Researcher: The site features a tryptophan on a helix, set among charged side chains. It belongs to an HNH nuclease domain-containing protein from Mesorhizobium, and the binder is an antibody Fv, numbered sequentially along each chain.

The target sequence is: MAGGGLMVKSTLPPRFKFSSAPRFKAIEVKTNTGRHRISPRKRGYDARWDRLAMAFRRANPYCRFCEQEGRDGLADVTDHILPAHEYPDLRYVWSNFQSLCSFHHDNLKQKLEHYARKNGLLDKLAEWSADPDSRPVHLRPIPK

The starting design is: VH: QVQLVQSGGGVVQPGRSLKLSCLASGYDITDYSMNWVKQRPGRGLEWIGRIWPRVGLTHYNQDFKDRFTISRDKSKNTLYLQMNSLRPEDTAVYYCARTKRNALADWGQGTLVTVSS VL: DIQMTQSPSTLSASVGDRVTITCKASENIIDYLSWYQQKPGKAPKLLIYGATYLQTGVPSRFSGSGSGTDFTLTISSLQPDDFATYYCGQDFKLPYTFGQGTKVEVK

Co-folded model of the target and the binder:
Amino acid sequence: MAGGGLMVKSTLPPRFKFSSAPRFKAIEVKTNTGRHRISPRKRGYDARWDRLAMAFRRANPYCRFCEQEGRDGLADVTDHILPAHEYPDLRYVWSNFQSLCSFHHDNLKQKLEHYARKNGLLDKLAEWSADPDSRPVHLRPIPK
Amino acid sequence: QVQLVQSGGGVVQPGRSLKLSCLASGYDITDYSMNWVKQRPGRGLEWIGRIWPRVGLTHYNQDFKDRFTISRDKSKNTLYLQMNSLRPEDTAVYYCARTKRNALADWGQGTLVTVSS
Amino acid sequence: DIQMTQSPSTLSASVGDRVTITCKASENIIDYLSWYQQKPGKAPKLLIYGATYLQTGVPSRFSGSGSGTDFTLTISSLQPDDFATYYCGQDFKLPYTFGQGTKVEVK
Repeated sequence: MAGGGLMVKSTLPPRFKFSSAPRFKAIEVKTNTGRHRISPRKRGYDARWDRLAMAFRRANPYCRFCEQEGRDGLADVTDHILPAHEYPDLRYVWSNFQSLCSFHHDNLKQKLEHYARKNGLLDKLAEWSADPDSRPVHLRPIPK
Repeated sequence: QVQLVQSGGGVVQPGRSLKLSCLASGYDITDYSMNWVKQRPGRGLEWIGRIWPRVGLTHYNQDFKDRFTISRDKSKNTLYLQMNSLRPEDTAVYYCARTKRNALADWGQGTLVTVSS
Repeated sequence: DIQMTQSPSTLSASVGDRVTITCKASENIIDYLSWYQQKPGKAPKLLIYGATYLQTGVPSRFSGSGSGTDFTLTISSLQPDDFATYYCGQDFKLPYTFGQGTKVEVK
């Protein structure tokens, strides 16, 4: 049984995977909380993501948004350009990653995602990451 | 500086297929969404679809989704439109365009496709 | 789909005239509205993005205004190069849609 959710994308750095981290379905255990069919993956741990994210930051050590602002900020976080919750097929796709510092990740990127979800504009997040002048007006750099 | 050069048009019979090309220069195609737009002779503009070339994610106008496919080749900096099962109403000029600032900021010169029996 | 309605369909004007073209969206598109100019045999050219911002290289006699559903393109003093067809387009939600166009022609 394969490792794991071993998803070898041709565009990703080879890494992959495992087998023997076997992919299995948790045996169902009935509880008073209504929890059943729990899998190991639902506990919030994602070893594949952790490895890809670290590898990405080693290859891309500077914050993309700091660079766009003319600064050399170090990356703290590997961010999904298009969020993995809404774009699960892009969760492990290297081309959907960017390096951000904690400030930009927790402030600007979250604000862009919130605005996009509120207005049904998630499809624009790729442009907004690549081109600051495409962002909603209140989230753009000072006037050009 | 930014330039979109189109090719691949021509006269074809109904039911046939045709693949249009759009070669980008002056920027990396993976940085911006790319679009195809149709304009029938003497008519307005109709959006066909868009691709985010970095990952290949596409979106289509439902009127074209079943017969038209947008793709790209990142190594050639080139966008494609595959048109299948062509009909006389597909006779039009087809434009590629780059999204910037949410708008269609840079346009190719257009490619004429004529579908006639 | 968001419908874009331009008026007028055709406009006759003389060099020096102030020209106003309107565009109405069938639902609120905030400021996700662009204006394009097209001359016969040529590709459209972006004039205005985000309802009000002038694209690089476009003469300052062009301006855009409006938000929500009602938008206006203004040419403050029409020049010979401005006789063309003008389109508004919404880039708010898929599918992107355009107005039917306004032909500005010599009076």

Modeller: All the structures and outcomes here come from computation, and none is measured in an experiment.

Researcher: How does heavy-chain R101I with light-chain Y49R fare?

Modeller: This candidate is far less likely to bind than the start, by the model. Heavy-chain Arg101, in CDR-H3, forms a salt bridge with the target's Asp133, and its backbone hydrogen-bonds to the target's Asp131 and Ser134. Light-chain Tyr49, in the framework, has no lasting contact. The mutant cannot be placed reliably. Losing the positive charge beside an aspartate is a plausible cause, but the mutations are not separated.

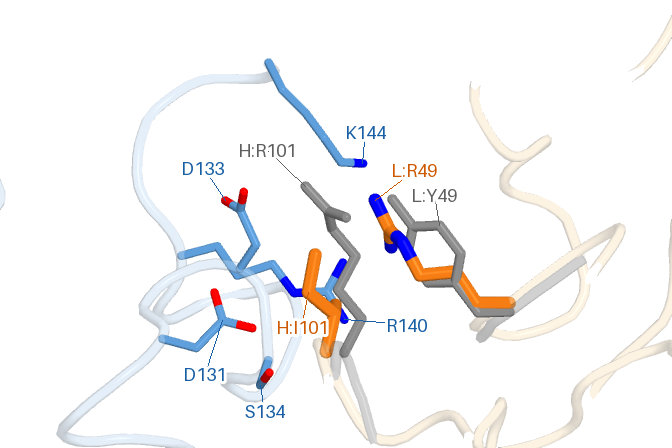
Heavy-chain R101I and light-chain Y49R are overlaid on the earlier pose near target Asp131, Asp133, Ser134 and Arg140, with old side chains gray, new ones orange and target residues blue. Dashes in these pictures mark polar contacts in a single prediction; the text goes by what most predictions agree on, which may be fewer bonds.

Researcher: What about light-chain I30H/Y32N, in CDR-L1?

Modeller: The model makes binding much less likely. Light-chain Ile30 only grazes the target's Tyr115 and Asn119, whereas light-chain Tyr32 lies against the target's Leu121 and Lys124. No dependable pose emerges for the mutant. A small polar asparagine probably cannot replace a ring resting on nonpolar carbons, though the histidine may contribute too.

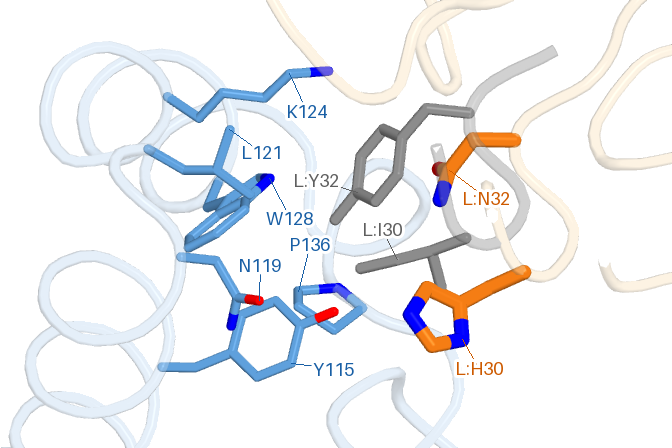
Light-chain I30H/Y32N is shown with target Tyr115, Asn119, Leu121 and Lys124.

Researcher: And light-chain K93N, in CDR-L3?

Modeller: It is less likely to bind, by the model, so the starting design stays. The lysine brushes the target's Asn119 and Gly120, while the shorter, neutral asparagine keeps no consistent contact, and the antibody shifts. Such faint contacts do not really explain the loss.

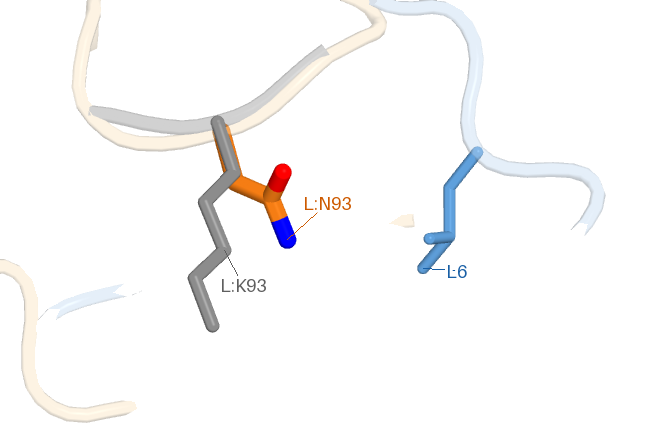
Light-chain K93N is shown with target Leu6, the old binder overlaid on the new pose.

Researcher: What does light-chain Y32F do?

Modeller: By the model, this candidate is more likely to bind, and it becomes the best design so far. Phenylalanine keeps the tyrosine's contacts with the target's Leu121 and Lys124 and also meets the target's Trp128. Only the hydroxyl is removed, which suggests that a plain nonpolar ring settles better into this helical patch.

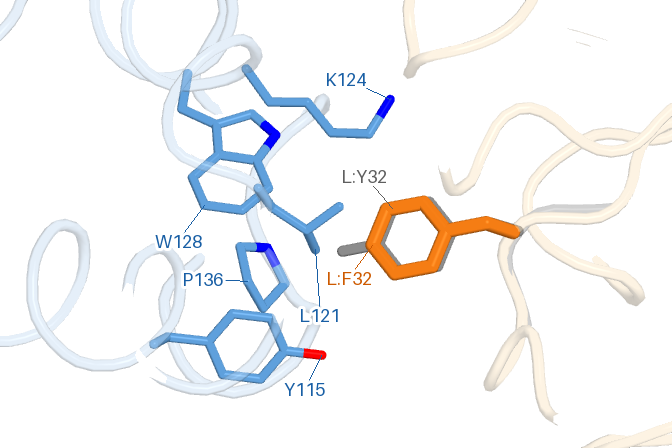
Light-chain Y32F appears beside target Leu121, Lys124 and Trp128.

Researcher: With that carried forward, what comes of heavy-chain N102F, in CDR-H3?

Modeller: Binding becomes far less likely in the prediction. The asparagine hydrogen-bonds to the target's Trp128 and to the backbone of the target's Ser134, against which it also rests. Phenylalanine yields no trustworthy pose. Its side chain cannot make those hydrogen bonds, and it may also be too bulky for the spot.

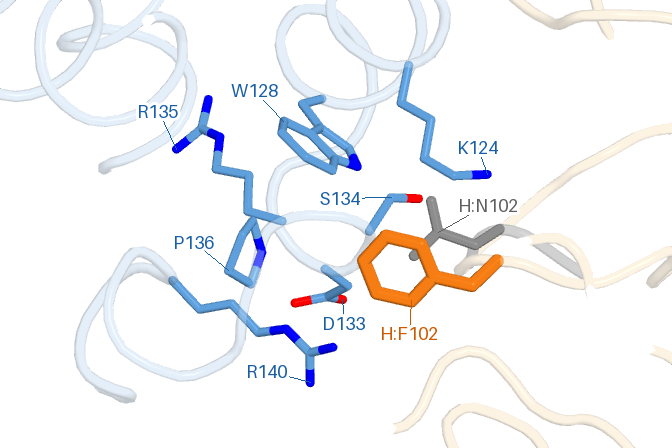
Heavy-chain N102F is overlaid on the earlier pose near target Trp128, Asp133 and Ser134.

Researcher: How about heavy-chain V55L with light-chain Y96D?

Modeller: The pair is much less likely to bind, by the model. Heavy-chain Val55, in CDR-H2, sits against the target's Leu90, Ser95 and Asn96, and leucine trades the Leu90 contact for the target's Leu82. Light-chain Tyr96, in CDR-L3, hydrogen-bonds to the target's Lys124, but aspartate makes no stable contact despite its complementary charge.

The antibody moves, breaking the salt bridge from heavy-chain Arg50 to the target's Asp123 and loosening other CDR-H2 packing. Light-chain Asp91 gains a salt bridge to the target's Lys124 but also nears the like-charged target Glu127. Either mutation could drive this rearrangement.

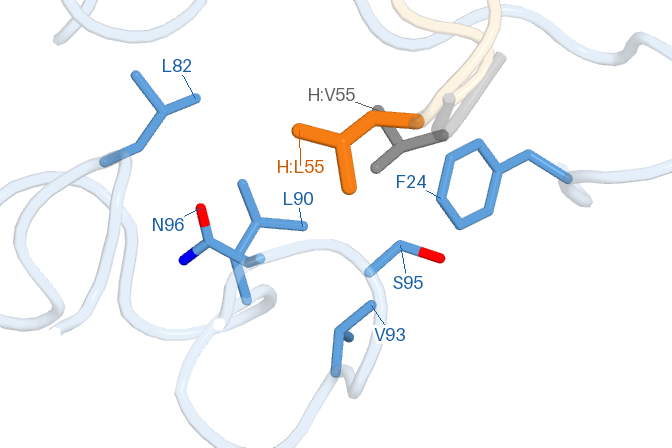
Heavy-chain V55L is shown with target Leu82, Leu90, Ser95 and Asn96, the old binder overlaid on the new pose.

Researcher: What happens with heavy-chain H59Y, in CDR-H2?

Modeller: The model rates it more likely to bind, so it joins light-chain Y32F in the best design so far. Histidine hardly reaches the target's Asp123, whereas the longer tyrosine lies against it. The pose adjusts, and heavy-chain Arg50 gains a hydrogen bond to that aspartate's backbone, although it also approaches the positive charge of the target's Lys124. A closer fit around the aspartate seems to outweigh that repulsion.

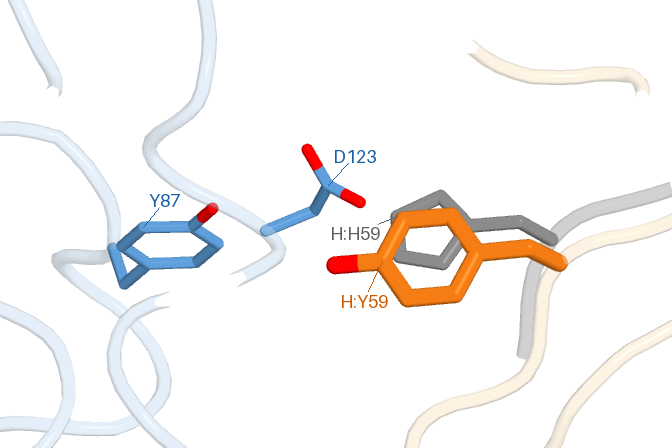
Heavy-chain H59Y appears with target Tyr87 and Asp123.

Researcher: And heavy-chain W52Y, in the same loop?

Modeller: That candidate is far less likely to bind, according to the model. Heavy-chain Trp52 covers a nonpolar patch formed by the target's Ile81, Leu82 and Ala126. With tyrosine, the placement of the antibody becomes uncertain. The patch apparently needs the broad indole, and a smaller ring with a hydroxyl does not substitute.

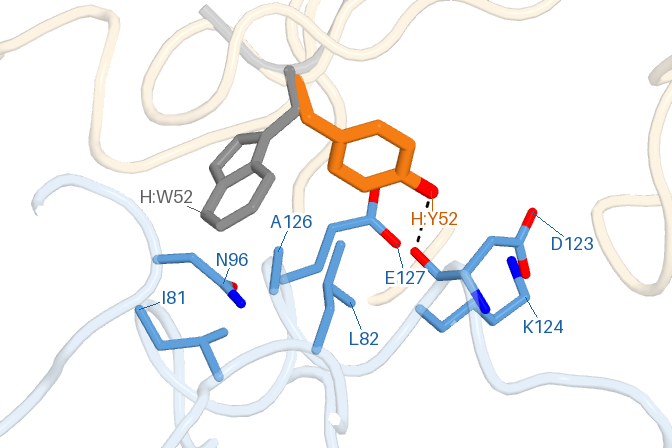
Heavy-chain W52Y is drawn with target Ile81, Leu82 and Ala126.

Researcher: What is the effect of heavy-chain S33D, in CDR-H1?

Modeller: The modelled likelihood of binding falls sharply. Serine hydrogen-bonds to the target's Glu127, while aspartate loses that bond and only skims the target's Asp123. The backbones of heavy-chain Arg101 and Asn102 pick up hydrogen bonds to the glutamate, without rescuing the design. A negative charge is probably unwelcome near these acidic residues.

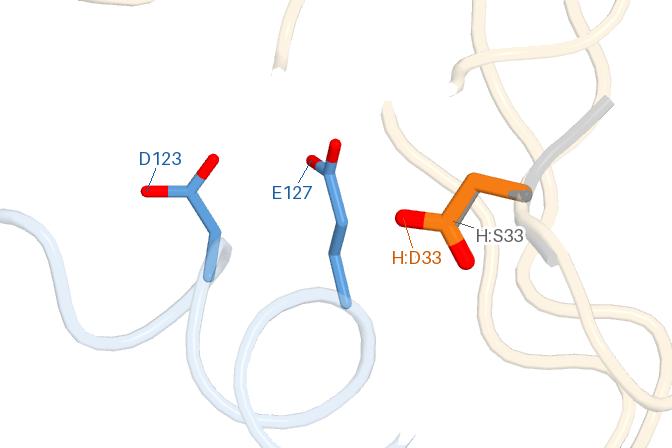
Heavy-chain S33D is shown near target Asp123 and Glu127.

Researcher: How does light-chain F32A compare?

Modeller: It is far less likely to bind than the best design so far, by the model. Alanine removes the ring that contacts the target's Leu121, Lys124 and Trp128, and no reliable pose remains. Together with the tyrosine and asparagine variants, this suggests that the position needs a large nonpolar surface, more than a methyl group supplies.

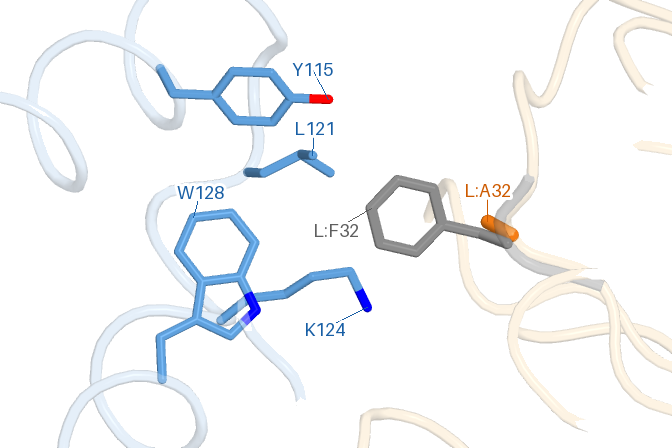
Light-chain F32A is overlaid on the earlier pose beside target Leu121, Lys124 and Trp128.

Researcher: What about heavy-chain N102L with light-chain Y53E?

Modeller: The prediction makes this pair much less likely to bind. Leucine lacks the amide with which heavy-chain Asn102 bonds to the target's Trp128 and Ser134. In CDR-L2, glutamate puts a charge where light-chain Tyr53 rests on the target's nonpolar Val137. The new contacts cannot be read with confidence. The result agrees with heavy-chain N102F, but either mutation could be responsible.

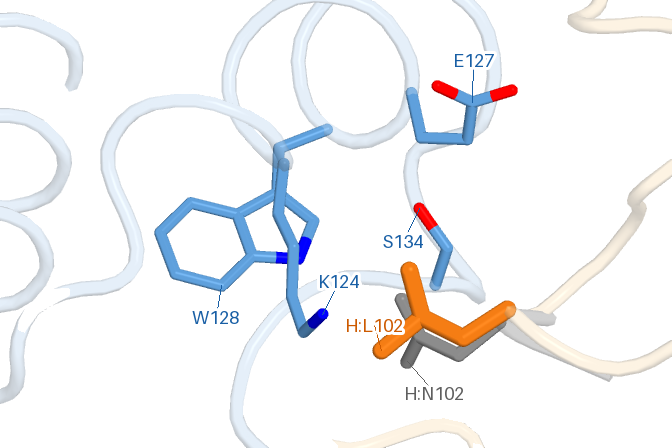
Heavy-chain N102L appears with target Glu127, Trp128 and Ser134.

Researcher: And heavy-chain V55Y?

Modeller: Binding is far less likely, by the model. Tyrosine keeps the valine's contacts with the target's Ser95 and Asn96, but leaves the target's Leu90 for its Leu82 and Ala126. As the pose changes, heavy-chain Trp52 loses the target's Ile81 and Leu82 and meets its Glu127, and heavy-chain Arg50 stops resting against the target's Asp123. Leucine here also reaches the target's Leu82, so larger side chains may displace the heavy-chain tryptophan from its patch.

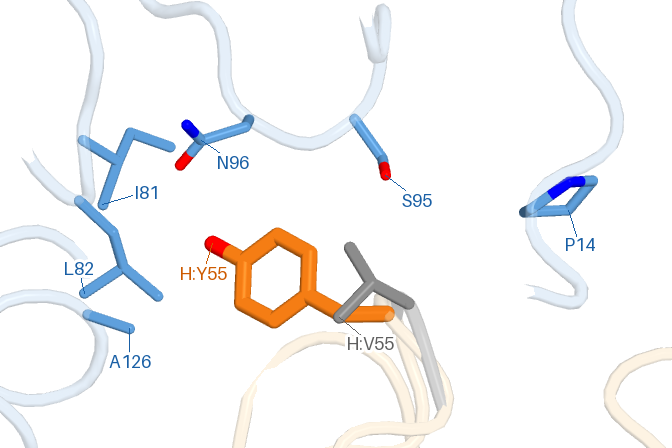
Heavy-chain V55Y is shown with target Leu82, Ser95, Asn96 and Ala126, the old binder overlaid on the new pose.

Researcher: What does heavy-chain R101Y do?

Modeller: It leaves the antibody much less likely to bind in the model. Tyrosine still touches the target's Asp133 but cannot form the salt bridge. Its backbone bonds to the target's Ser134 instead of Asp131, and in the altered pose heavy-chain Asn102 no longer rests against that serine. As with isoleucine, the missing positive charge is the likely problem.

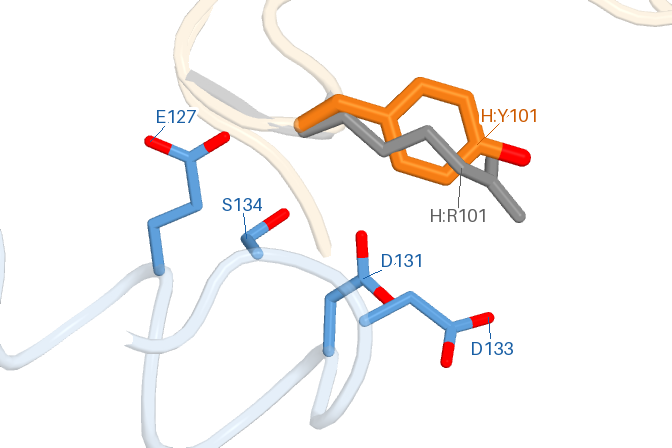
Heavy-chain R101Y is drawn with target Asp131, Asp133 and Ser134, the old binder overlaid on the new pose.

Researcher: How does heavy-chain D31E/Y32F, in CDR-H1, fare?

Modeller: This candidate is more likely to bind, by the model, and both mutations are carried forward. Heavy-chain Asp31 only brushes the target's Ala130, whereas glutamate, one carbon longer, forms a salt bridge with the target's Arg64. Heavy-chain Phe32 lies against the target's Asp131 just as the tyrosine does. The new charge pair is the visible gain, but neither mutation is assessed alone.

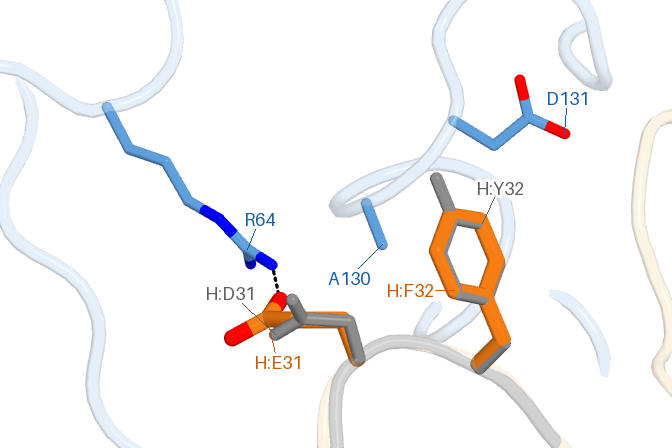
Heavy-chain D31E/Y32F appears with target Arg64, Ala130 and Asp131.

Researcher: What comes of light-chain F92A, in CDR-L3?

Modeller: The model finds it less likely to bind. Phenylalanine presses against the target's Leu121, while alanine only skims that residue and the target's Lys124. The antibody repositions, so that light-chain Ile30 meets the target's Asn119 and heavy-chain Arg54 loses its backbone hydrogen bond to the target's Ser95. Reduced nonpolar cover over the leucine is a reasonable explanation.

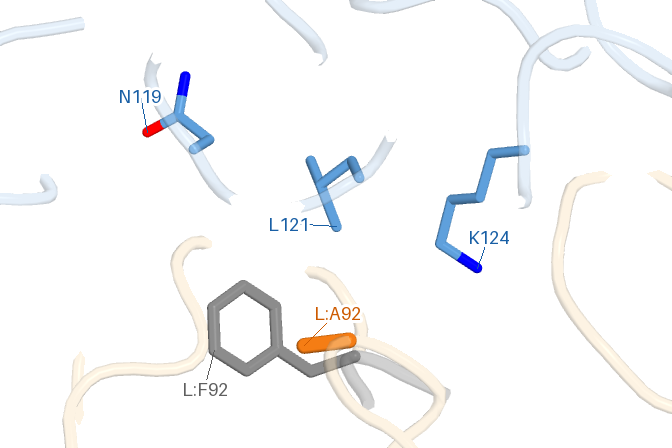
Light-chain F92A is shown beside target Asn119, Leu121 and Lys124.

Researcher: And light-chain F92W?

Modeller: It is about as likely to bind as the best design so far, by the model, so phenylalanine stays. Tryptophan keeps the contact with the target's Leu121 and adds its Asn119, but the pose moves. Heavy-chain Thr99 leaves the target's Glu127, heavy-chain Asn102 loses its hydrogen bond to the target's Trp128, and light-chain Phe32 leaves the target's Leu121. The gain and losses appear to cancel.

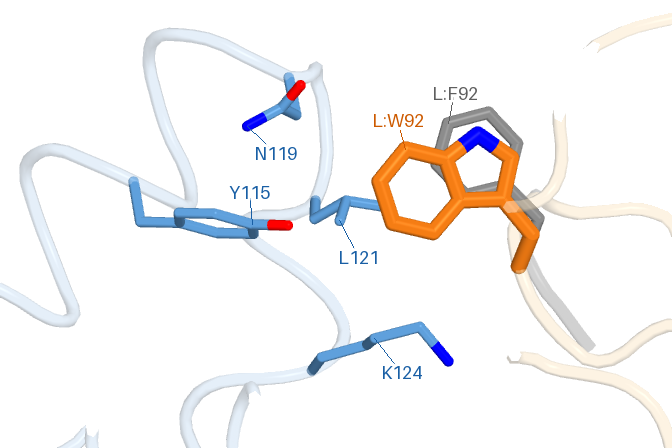
Light-chain F92W is drawn with target Tyr115, Asn119, Leu121 and Lys124.

Researcher: Which design comes out best overall?

Modeller: The one with light-chain Y32F and heavy-chain D31E/Y32F/H59Y. By the model, it is far more likely to bind than the start, and its interface is predicted with confidence.

Its sequence is: VH: QVQLVQSGGGVVQPGRSLKLSCLASGYDITEFSMNWVKQRPGRGLEWIGRIWPRVGLTYYNQDFKDRFTISRDKSKNTLYLQMNSLRPEDTAVYYCARTKRNALADWGQGTLVTVSS VL: DIQMTQSPSTLSASVGDRVTITCKASENIIDFLSWYQQKPGKAPKLLIYGATYLQTGVPSRFSGSGSGTDFTLTISSLQPDDFATYYCGQDFKLPYTFGQGTKVEVK

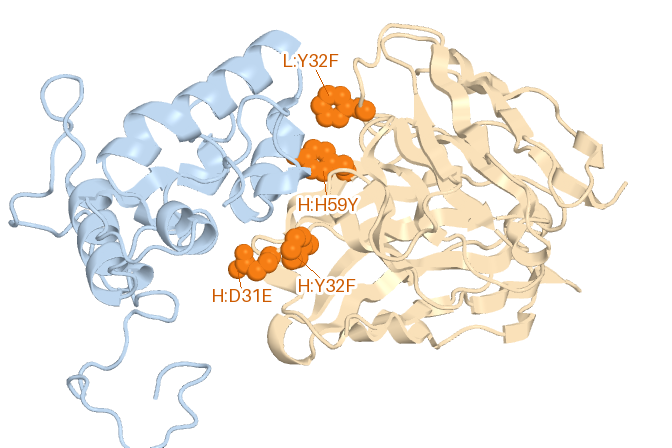
The whole final complex is shown with the target pale blue, the binder pale orange and the side chains that differ from the start as orange spheres.

Researcher: So what does this target want from a binder?

Modeller: The predictions favor well-sized rings on its nonpolar patches. That means tryptophan at heavy-chain 52 for the target's Ile81, Leu82 and Ala126, and phenylalanine at light-chain 32 with a large aromatic at light-chain 92 around the target's Leu121. A compact valine suits heavy-chain 55.

Along the target's acidic stretch, they favor heavy-chain Arg50 and Tyr59 at target Asp123, heavy-chain Ser33 at target Glu127, and heavy-chain Arg101 at target Asp133. Heavy-chain Asn102 supplies hydrogen bonds to target Trp128 and Ser134. Heavy-chain Glu31, favored together with heavy-chain Phe32, reaches target Arg64.

The predictions argue against shrinking the rings at heavy-chain 52 or light-chain 32 and 92, enlarging heavy-chain 55, placing an acid at heavy-chain 33, or exchanging the charge and hydrogen bonds of CDR-H3 for hydrophobic bulk.